User: The target is a RidA family protein from Eubacteriales, a family known for clearing reactive enamine and imine intermediates.
Target sequence: MAIRRFESNGRYSKVVEHNGILYISGQVCKDPSGDIKAQTAQTLERIEEALLKYGSDKEHMLSATVYIKDMALFKEMNSVYDAWVVKDNEPARACVEAKLASPSILVEISCIAAVK
The starting binder is an antibody Fv, a heavy-chain and a light-chain variable domain, numbered sequentially along each chain.
Starting design: VH: DVQLQESGPSLVKPSQTLSLTCSVTGDSIRHYSWSWIRKFPGNRLEYMGYVLVNIFPFYNPSLKSRISITRDTSKNQYYLDLNSVTTEDTATYYCANILLGYWGQGTLVTVSA VL: DIVLTQSPATLSVTPGNSVSLSCRASQSVDDNLHWYQQKSHESPRLLIKFADQRASGIPSRFSGSGSGTDFTLSINSVETEDFGMYFCQQRGYAPRTFGGGTKLEIK

Co-folded model of the target and the binder:
Amino acid sequence: MAIRRFESNGRYSKVVEHNGILYISGQVCKDPSGDIKAQTAQTLERIEEALLKYGSDKEHMLSATVYIKDMALFKEMNSVYDAWVVKDNEPARACVEAKLASPSILVEISCIAAVK
Amino acid sequence: DVQLQESGPSLVKPSQTLSLTCSVTGDSIRHYSWSWIRKFPGNRLEYMGYVLVNIFPFYNPSLKSRISITRDTSKNQYYLDLNSVTTEDTATYYCANILLGYWGQGTLVTVSA
Amino acid sequence: DIVLTQSPATLSVTPGNSVSLSCRASQSVDDNLHWYQQKSHESPRLLIKFADQRASGIPSRFSGSGSGTDFTLSINSVETEDFGMYFCQQRGYAPRTFGGGTKLEIK
């Protein structure tokens, strides 16, 4: 019933929970000096930490939106994503090309999940 | 319920490779990142490393030239290899999922001539 | 590497009294700081995750507080089964590191 907002900074909340659903803001890597595989791995780790912190896990993801700087990176990004996602519990997904907030950032992922 | 069990030798000679196995039951190891941690005499804990699936090992830099963490998802096991051991590598070795708080019972490995 | 400094190294307490254990990080780890208990001949047990969230099955006499660089584990009315080692751990930055531990012992 009540909307719960976590890790708010005046512009956005990192996580919003309502009616047992988590809305996780777009995550990027901590170290953007790496290639698309390294950045994807770091981004997914940050999503997983947020899921676990707020009572979910990657088996309860409902939706993932992947923003990729260049579709030429698509196969390499997927090689990491596919290894990480839980088979038979894959979320709905979109992957689209987008100009991200910094030229060094190659991938950003937002996620919606059910609380366990 | 997830359970972890370490196995391997309790005694290893200096300069050899220490090889340990972690057997996981109750869930697939491909779903989470899995870690090796060791506890030295004197109660100091060291996070040795972990691997996100098969692609991104994250090793403690103090071990980076000697350590390998690998896995076999068909056996639901993951492994530690630590090369060129010395007596300073004597410790209790744990496999763990730190995020979920699952730990094995630990196995004492003594490095002695 | 982020160094976690735990103090005191040893804390002697009479059962029934309350104690606080300190963990200080060499740089901010936000709230990605976690507390473990390890009794003799046992594996570590997660007590507190993300600075202040009790793990499942942990008694309410355990609580955590802090963020950034300064963190505290509090134990209200210490019981005899609480004696042992307590470690803090950070997962905010690679490599993940542990504090040196605080031994909680009977006075």
Where does it sit?

Expert: Mostly on target helices, around K37 to K53 and S79 to W84, with loop residues such as K30 and K58 at the edges. The site mixes acids (E45, E48, E49), bases (K30, R46, K53) and nonpolar patches (A41, L52, V80, A83, W84). The structures and the binding outcomes discussed here are all computed predictions; nothing was measured.

User: What does the heavy-chain CDR-H3 mutation L99T do to the starting design?

Expert: L99T scores below the starting design, which remains the best design so far. L99 packs against target L52. With T99, the complex is no longer predicted with confidence, so its contacts can't be read. A likely reason is that T is smaller and more polar, a poorer partner for a leucine.

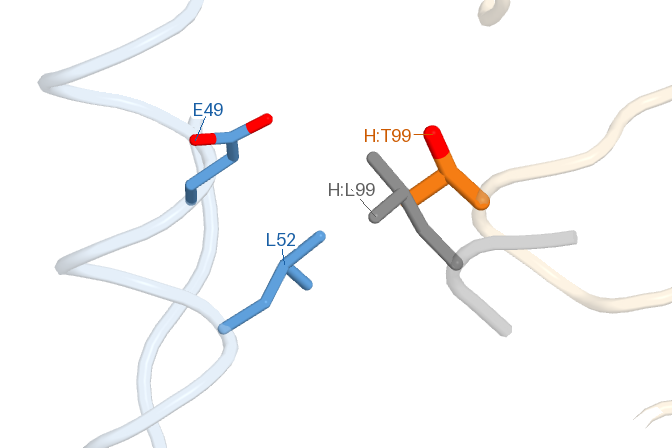
Close-up of heavy-chain L99T near target E49 and L52, with the old side chain gray, the new one orange and the target blue. These views use one predicted model apiece and draw its polar contacts as dashes; only those that persist from model to model count as bonds in the text.

User: The next step combines heavy-chain D27G in CDR-H1, heavy-chain F56A in CDR-H2 and light-chain D31G in CDR-L1. How does the trio fare?

Expert: Its predicted affinity falls, so the starting design stays in place. D27 sits near target E59, a like-charge pairing that seems no loss. But F56 covers K37, A38, A41 and V80, and light-chain D31 forms a salt bridge with K53. A and G can't replace that bulk or that charge, which may be why the predicted placement becomes uncertain. The three effects can't be separated.

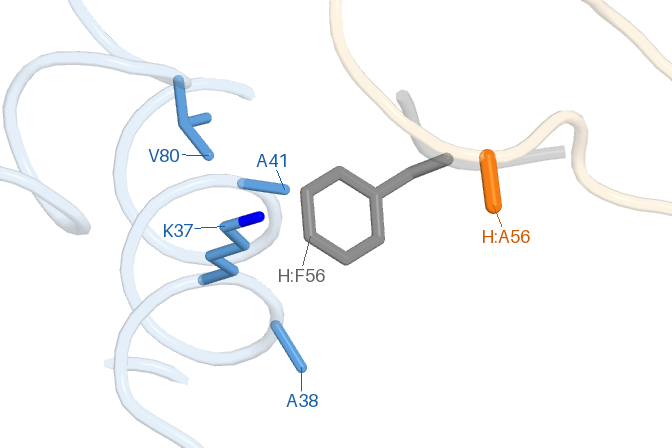
Close-up of heavy-chain F56A, laid onto the earlier design's pose, near target K37, A38, A41 and V80.

User: And light-chain G92E, a single mutation in CDR-L3?

Expert: G92E is expected to be a much stronger binder than the starting design, and becomes the best design so far. G92 offers only a backbone H-bond to target K30. E92 keeps it and adds a salt bridge to K30, as opposite charges would suggest. Neighboring light-chain R91 also gains salt bridges with E45 and E49. Since nothing else changed, the gain belongs to this mutation.

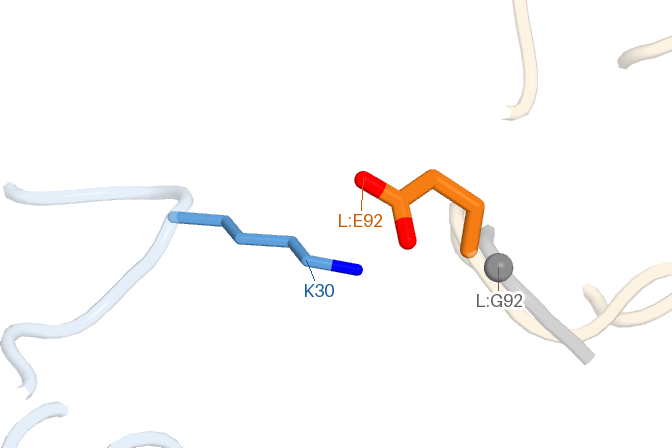
Close-up of light-chain G92E near target K30.

User: Building on E92, what about heavy-chain H31N and Y32K, both in CDR-H1, with light-chain D31E?

Expert: Together they score above the best design so far and replace it. Heavy-chain N31 keeps the backbone H-bond to target K58, and its packing moves from V86 to K58 and W84. K32, like Y32, makes only marginal contact with K58. Light-chain E31 keeps the salt bridge to K53 and now packs against it too, perhaps because E is longer than D. There are costs: R91 loses E45, and E92 loses its backbone H-bond to K30. Which mutation helps most is unresolved.

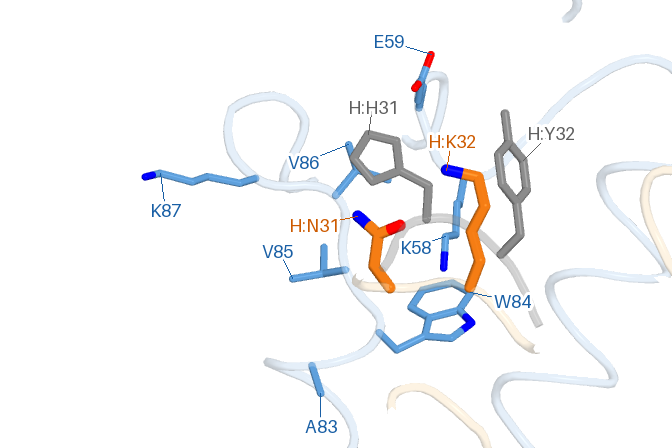
Close-up of heavy-chain H31N and Y32K near target K58, E59, A83, W84, V85, V86 and K87.

User: Next come two light-chain mutations, F50Y in CDR-L2 and R96Q in CDR-L3. Better or worse?

Expert: The pair is expected to be a far weaker binder, and is dropped. F50 packs on target E49 and K53, while R96 holds a salt bridge with E45. Neither contact can be confirmed afterward, because the model no longer places the complex reliably. Q is neutral, so losing the charge pairing with E45 is a plausible cause, though F50Y may contribute.

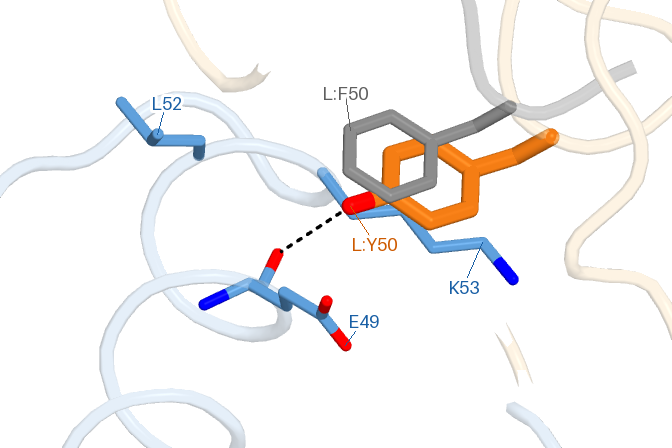
Close-up of light-chain F50Y near target E49, L52 and K53.

User: What if heavy-chain Y50F in CDR-H2 and L99I in CDR-H3 join light-chain Y93I in CDR-L3?

Expert: Predicted affinity falls sharply, and the best design so far is unchanged. Heavy-chain F50 still packs on target E45 but loses the H-bond, presumably because F has no hydroxyl. I99 drops its E49 contact and keeps only a slight one with L52, whereas light-chain I93 still packs on K30. The visible losses are therefore on the heavy chain, but the mutations came together.

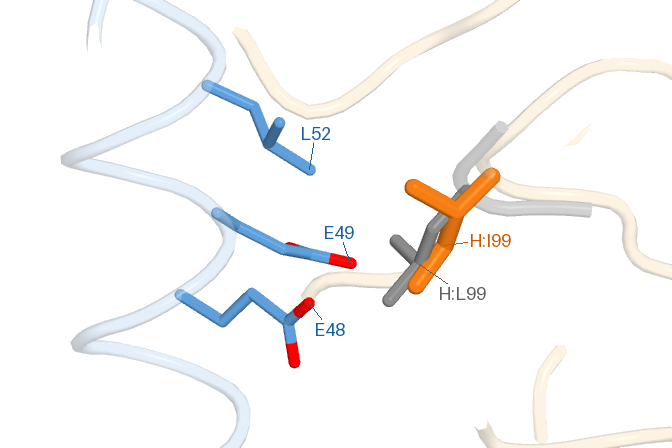
Close-up of heavy-chain L99I near target E48, E49 and L52.

User: How about heavy-chain F58L with light-chain F50Q, both in CDR-H2 and CDR-L2 respectively?

Expert: This double mutant scores far below the best design so far, which stands. Heavy-chain F58 packs on target A41 and Q42, and light-chain F50 on E49 and K53. Both replacements give up an aromatic ring, and Q is polar as well, which may weaken the packing. With no trustworthy placement for the variant, the damage can't be assigned to either one.

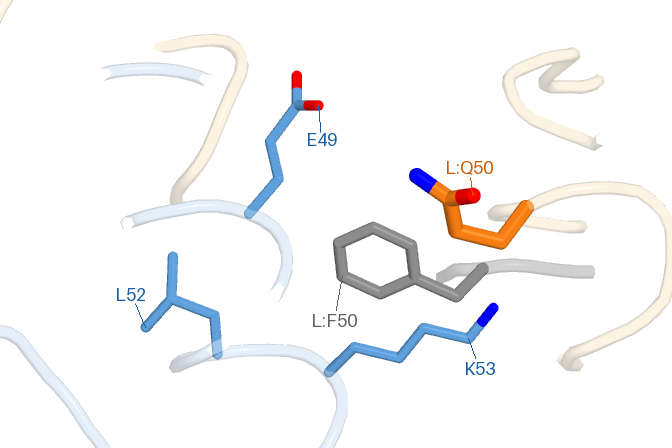
Close-up of light-chain F50Q near target E49, L52 and K53.

User: Then heavy-chain Y50T and L52N in CDR-H2, plus light-chain R96S in CDR-L3?

Expert: The combination is expected to reduce affinity greatly, so it isn't kept. All three positions lose their contacts: Y50 its H-bond and packing with target E45, L52 its packing on A41 and W84, and R96 its salt bridge with E45. Heavy-chain F58 also loses Q42, and N31 gaining V86 doesn't make up for it. The likely theme is smaller or more polar side chains where bulk or charge was working.

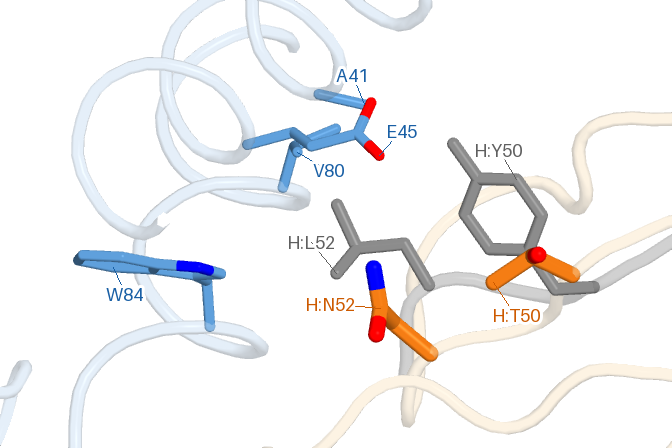
Close-up of heavy-chain L52N and Y50T near target A41, E45, V80 and W84.

User: Does a bigger ring help? The step is light-chain F50W, with heavy-chain L52V and light-chain Y93P.

Expert: As a set, they are expected to make a weaker binder, and the best design so far holds. W50 itself keeps target E49 and K53 and adds L52. Meanwhile V52 loses A41 and W84, P93 loses K30, and light-chain E92 swaps its salt bridge from K30 to R46. The smaller V and the ring-free-of-aromaticity P are the likelier weak points, but W50 is never tested alone.

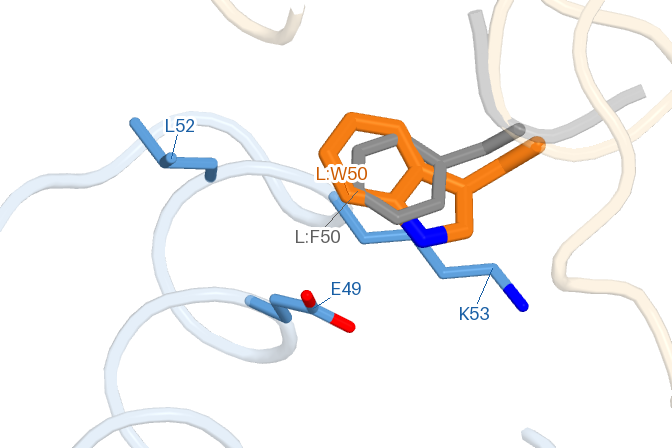
Close-up of light-chain F50W near target E49, L52 and K53.

User: What about heavy-chain N31H, which restores the starting residue, with heavy-chain V53G and light-chain N32R?

Expert: That trio scores far below the best design so far and is set aside. Before it, N31 has its backbone H-bond to target K58 and packs on K58 and W84, V53 packs on A83, and light-chain N32 H-bonds to E49. None of this can be traced in the variant, whose placement is unsure. R32 might even have suited acidic E49 on charge alone, so the contacts leave the drop unexplained.

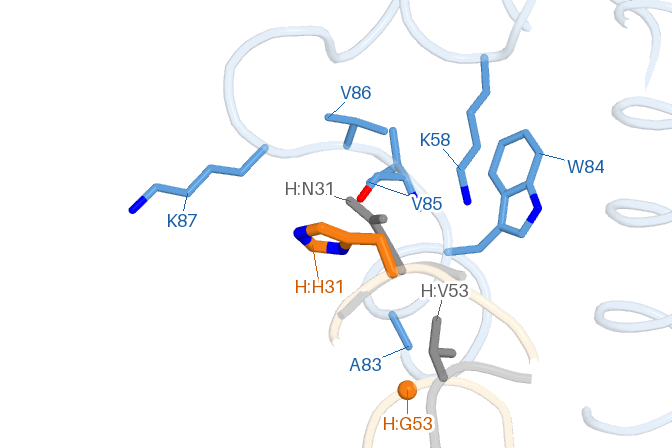
Close-up of heavy-chain N31H and V53G near target K58, A83, W84, V85, V86 and K87.

User: And heavy-chain F56I alone, in CDR-H2?

Expert: Predicted affinity barely moves, so F56 is retained. I56 still packs on target K37, A38 and A41 and picks up V80, while neighboring I55 lets V80 go. One nonpolar side chain replacing another probably explains the near-even result.

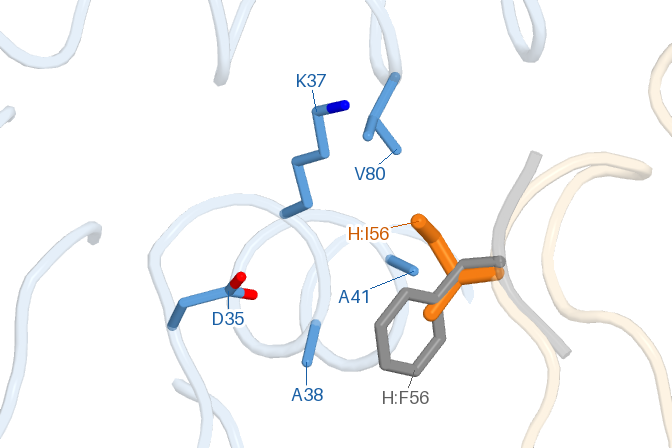
Close-up of heavy-chain F56I near target D35, K37, A38, A41 and V80.

User: Next, three heavy-chain mutations: I55V in CDR-H2, with I98F and L99M in CDR-H3?

Expert: They are expected to enhance affinity, and the triple mutant becomes the best design so far. V55 keeps target V80 and A83. F98 goes from no steady contact to packing on E45, E48, E49 and L52, while M99 keeps L52 but gives up E49. Elsewhere, heavy-chain N31 reaches V86 and light-chain E92 adds a salt bridge with R46, though light-chain E31 stops packing on K53. The larger, aromatic F98 offers the clearest new contact, but credit stays shared.

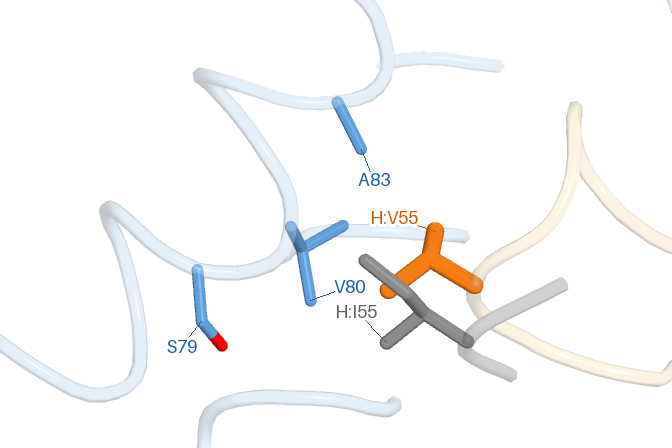
Close-up of heavy-chain I55V near target S79, V80 and A83.

User: Now heavy-chain S33F in CDR-H1 with light-chain R96K in CDR-L3?

Expert: The pair scores above the best design so far and takes over. S33 has no steady contact, whereas F33 packs on target E45 and W84, plausibly because a large aromatic ring suits W84. K96 preserves the salt bridge with E45. M99 now also reaches E45 and E48, and N31 exchanges V86 for W84. In return, Y50 loses its H-bond to E45 and L52 its packing on A41. The two mutations aren't separated.

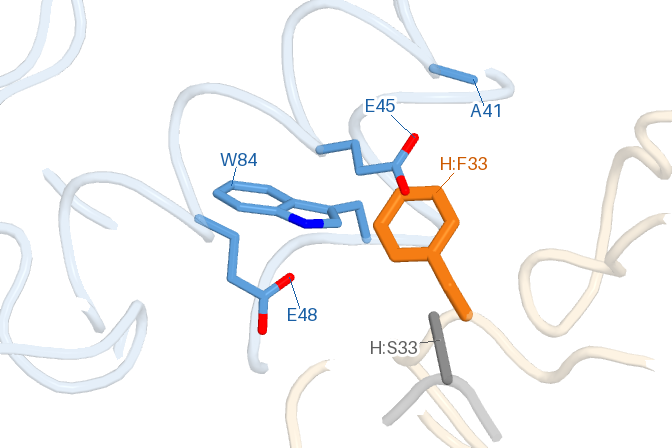
Close-up of heavy-chain S33F near target A41, E45, E48 and W84.

User: What happens with heavy-chain M99E and light-chain D30K, in CDR-H3 and CDR-L1?

Expert: This is expected to be a far weaker binder, so neither is carried forward. M99 packs among target E45, E48, E49 and L52; an acid there would probably be repelled by three others. D30 has no steady contact to lose. The variant's placement is too uncertain to show what K30 does.

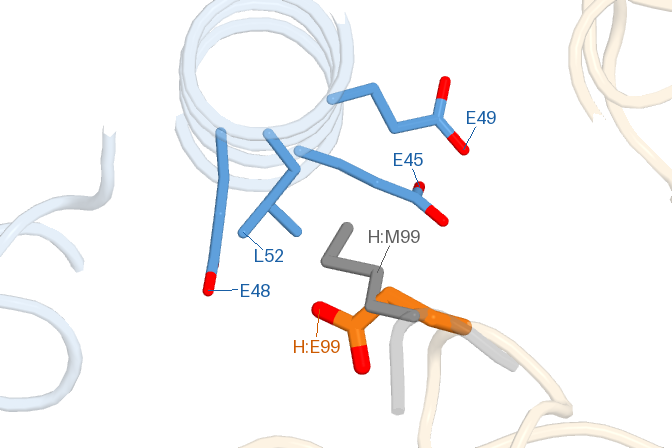
Close-up of heavy-chain M99E, laid onto the earlier design's pose, near target E45, E48, E49 and L52.

User: Is M99E any different alongside heavy-chain F56Y and G101S?

Expert: Again predicted affinity falls by a wide margin, and the best design so far survives. E99 keeps only target L52, consistent with repulsion from the acids. Y56 loses K37 and V80, and light-chain E92 loses both K30 and R46. F33 gains A41 and L44, and Y50 recovers its H-bond to E45, but these don't compensate. Position 101 has no steady contact either way.

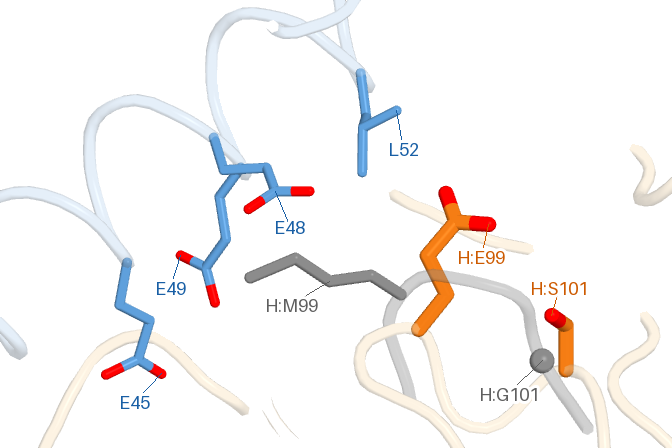
Close-up of heavy-chain M99E and G101S near target E45, E48, E49 and L52.

User: And heavy-chain V53G by itself?

Expert: On its own, V53G is expected to be a stronger binder than the best design so far, and replaces it. Position 53 has only a faint contact with target A83 before and after. Nearby L52 gains packing on A83, while N31 loses W84. Smaller G may simply leave its neighbor more room, but the contacts explain this only in part.

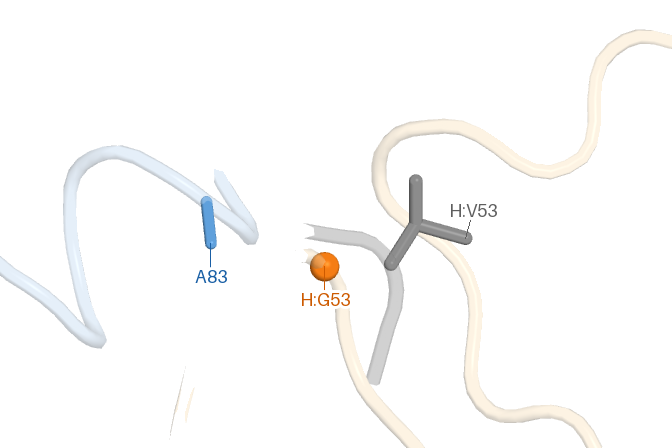
Close-up of heavy-chain V53G near target A83.

User: So which design is the overall best, and what does this target want from a binder?

Expert: The V53G design is the overall best, predicted to bind far better than the start.
Final design: VH: DVQLQESGPSLVKPSQTLSLTCSVTGDSIRNKFWSWIRKFPGNRLEYMGYVLGNVFPFYNPSLKSRISITRDTSKNQYYLDLNSVTTEDTATYYCANFMLGYWGQGTLVTVSA VL: DIVLTQSPATLSVTPGNSVSLSCRASQSVDENLHWYQQKSHESPRLLIKFADQRASGIPSRFSGSGSGTDFTLSINSVETEDFGMYFCQQREYAPKTFGGGTKLEIK

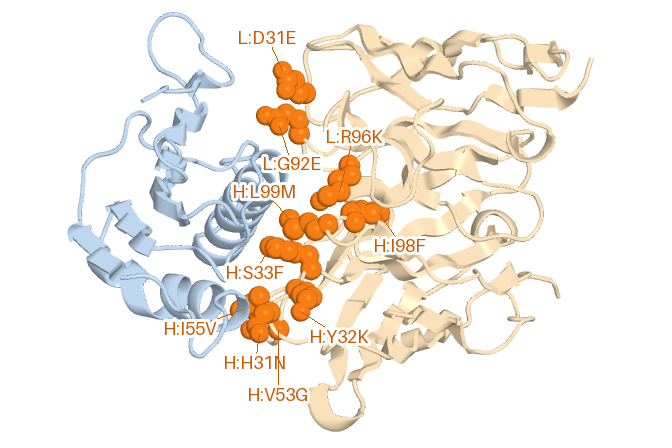
The whole final complex, target pale blue and binder pale orange, with side chains that differ from the start as orange spheres.

The predictions favor matching charge on the light chain. Position 92 wants an acid for target K30 and R46, the best-supported lesson because G92E was tested alone. Position 31 favors D or E for K53, and position 96 favors K or R for E45; the neutral replacements there all came in losing combinations. N32, H-bonded to E49, and aromatic F50, packed on E49 and K53, also look worth keeping, though neither was tested alone.

On the heavy chain, the predictions favor nonpolar side chains. Position 99 suits L or M against L52: T scored worse alone, and E fell far behind in both its combinations, near E45, E48 and E49. F33 against W84, L52 against A83 and W84, and V55 against V80 complete that surface. Position 56 tolerates F or I, and G is favored at 53 in the final setting, despite an earlier losing combination. N31 contributes a backbone H-bond to K58.

What to avoid, then, is an acid facing the E45, E48 and E49 cluster, neutral residues where a salt bridge is working, and small or polar replacements in the nonpolar contacts.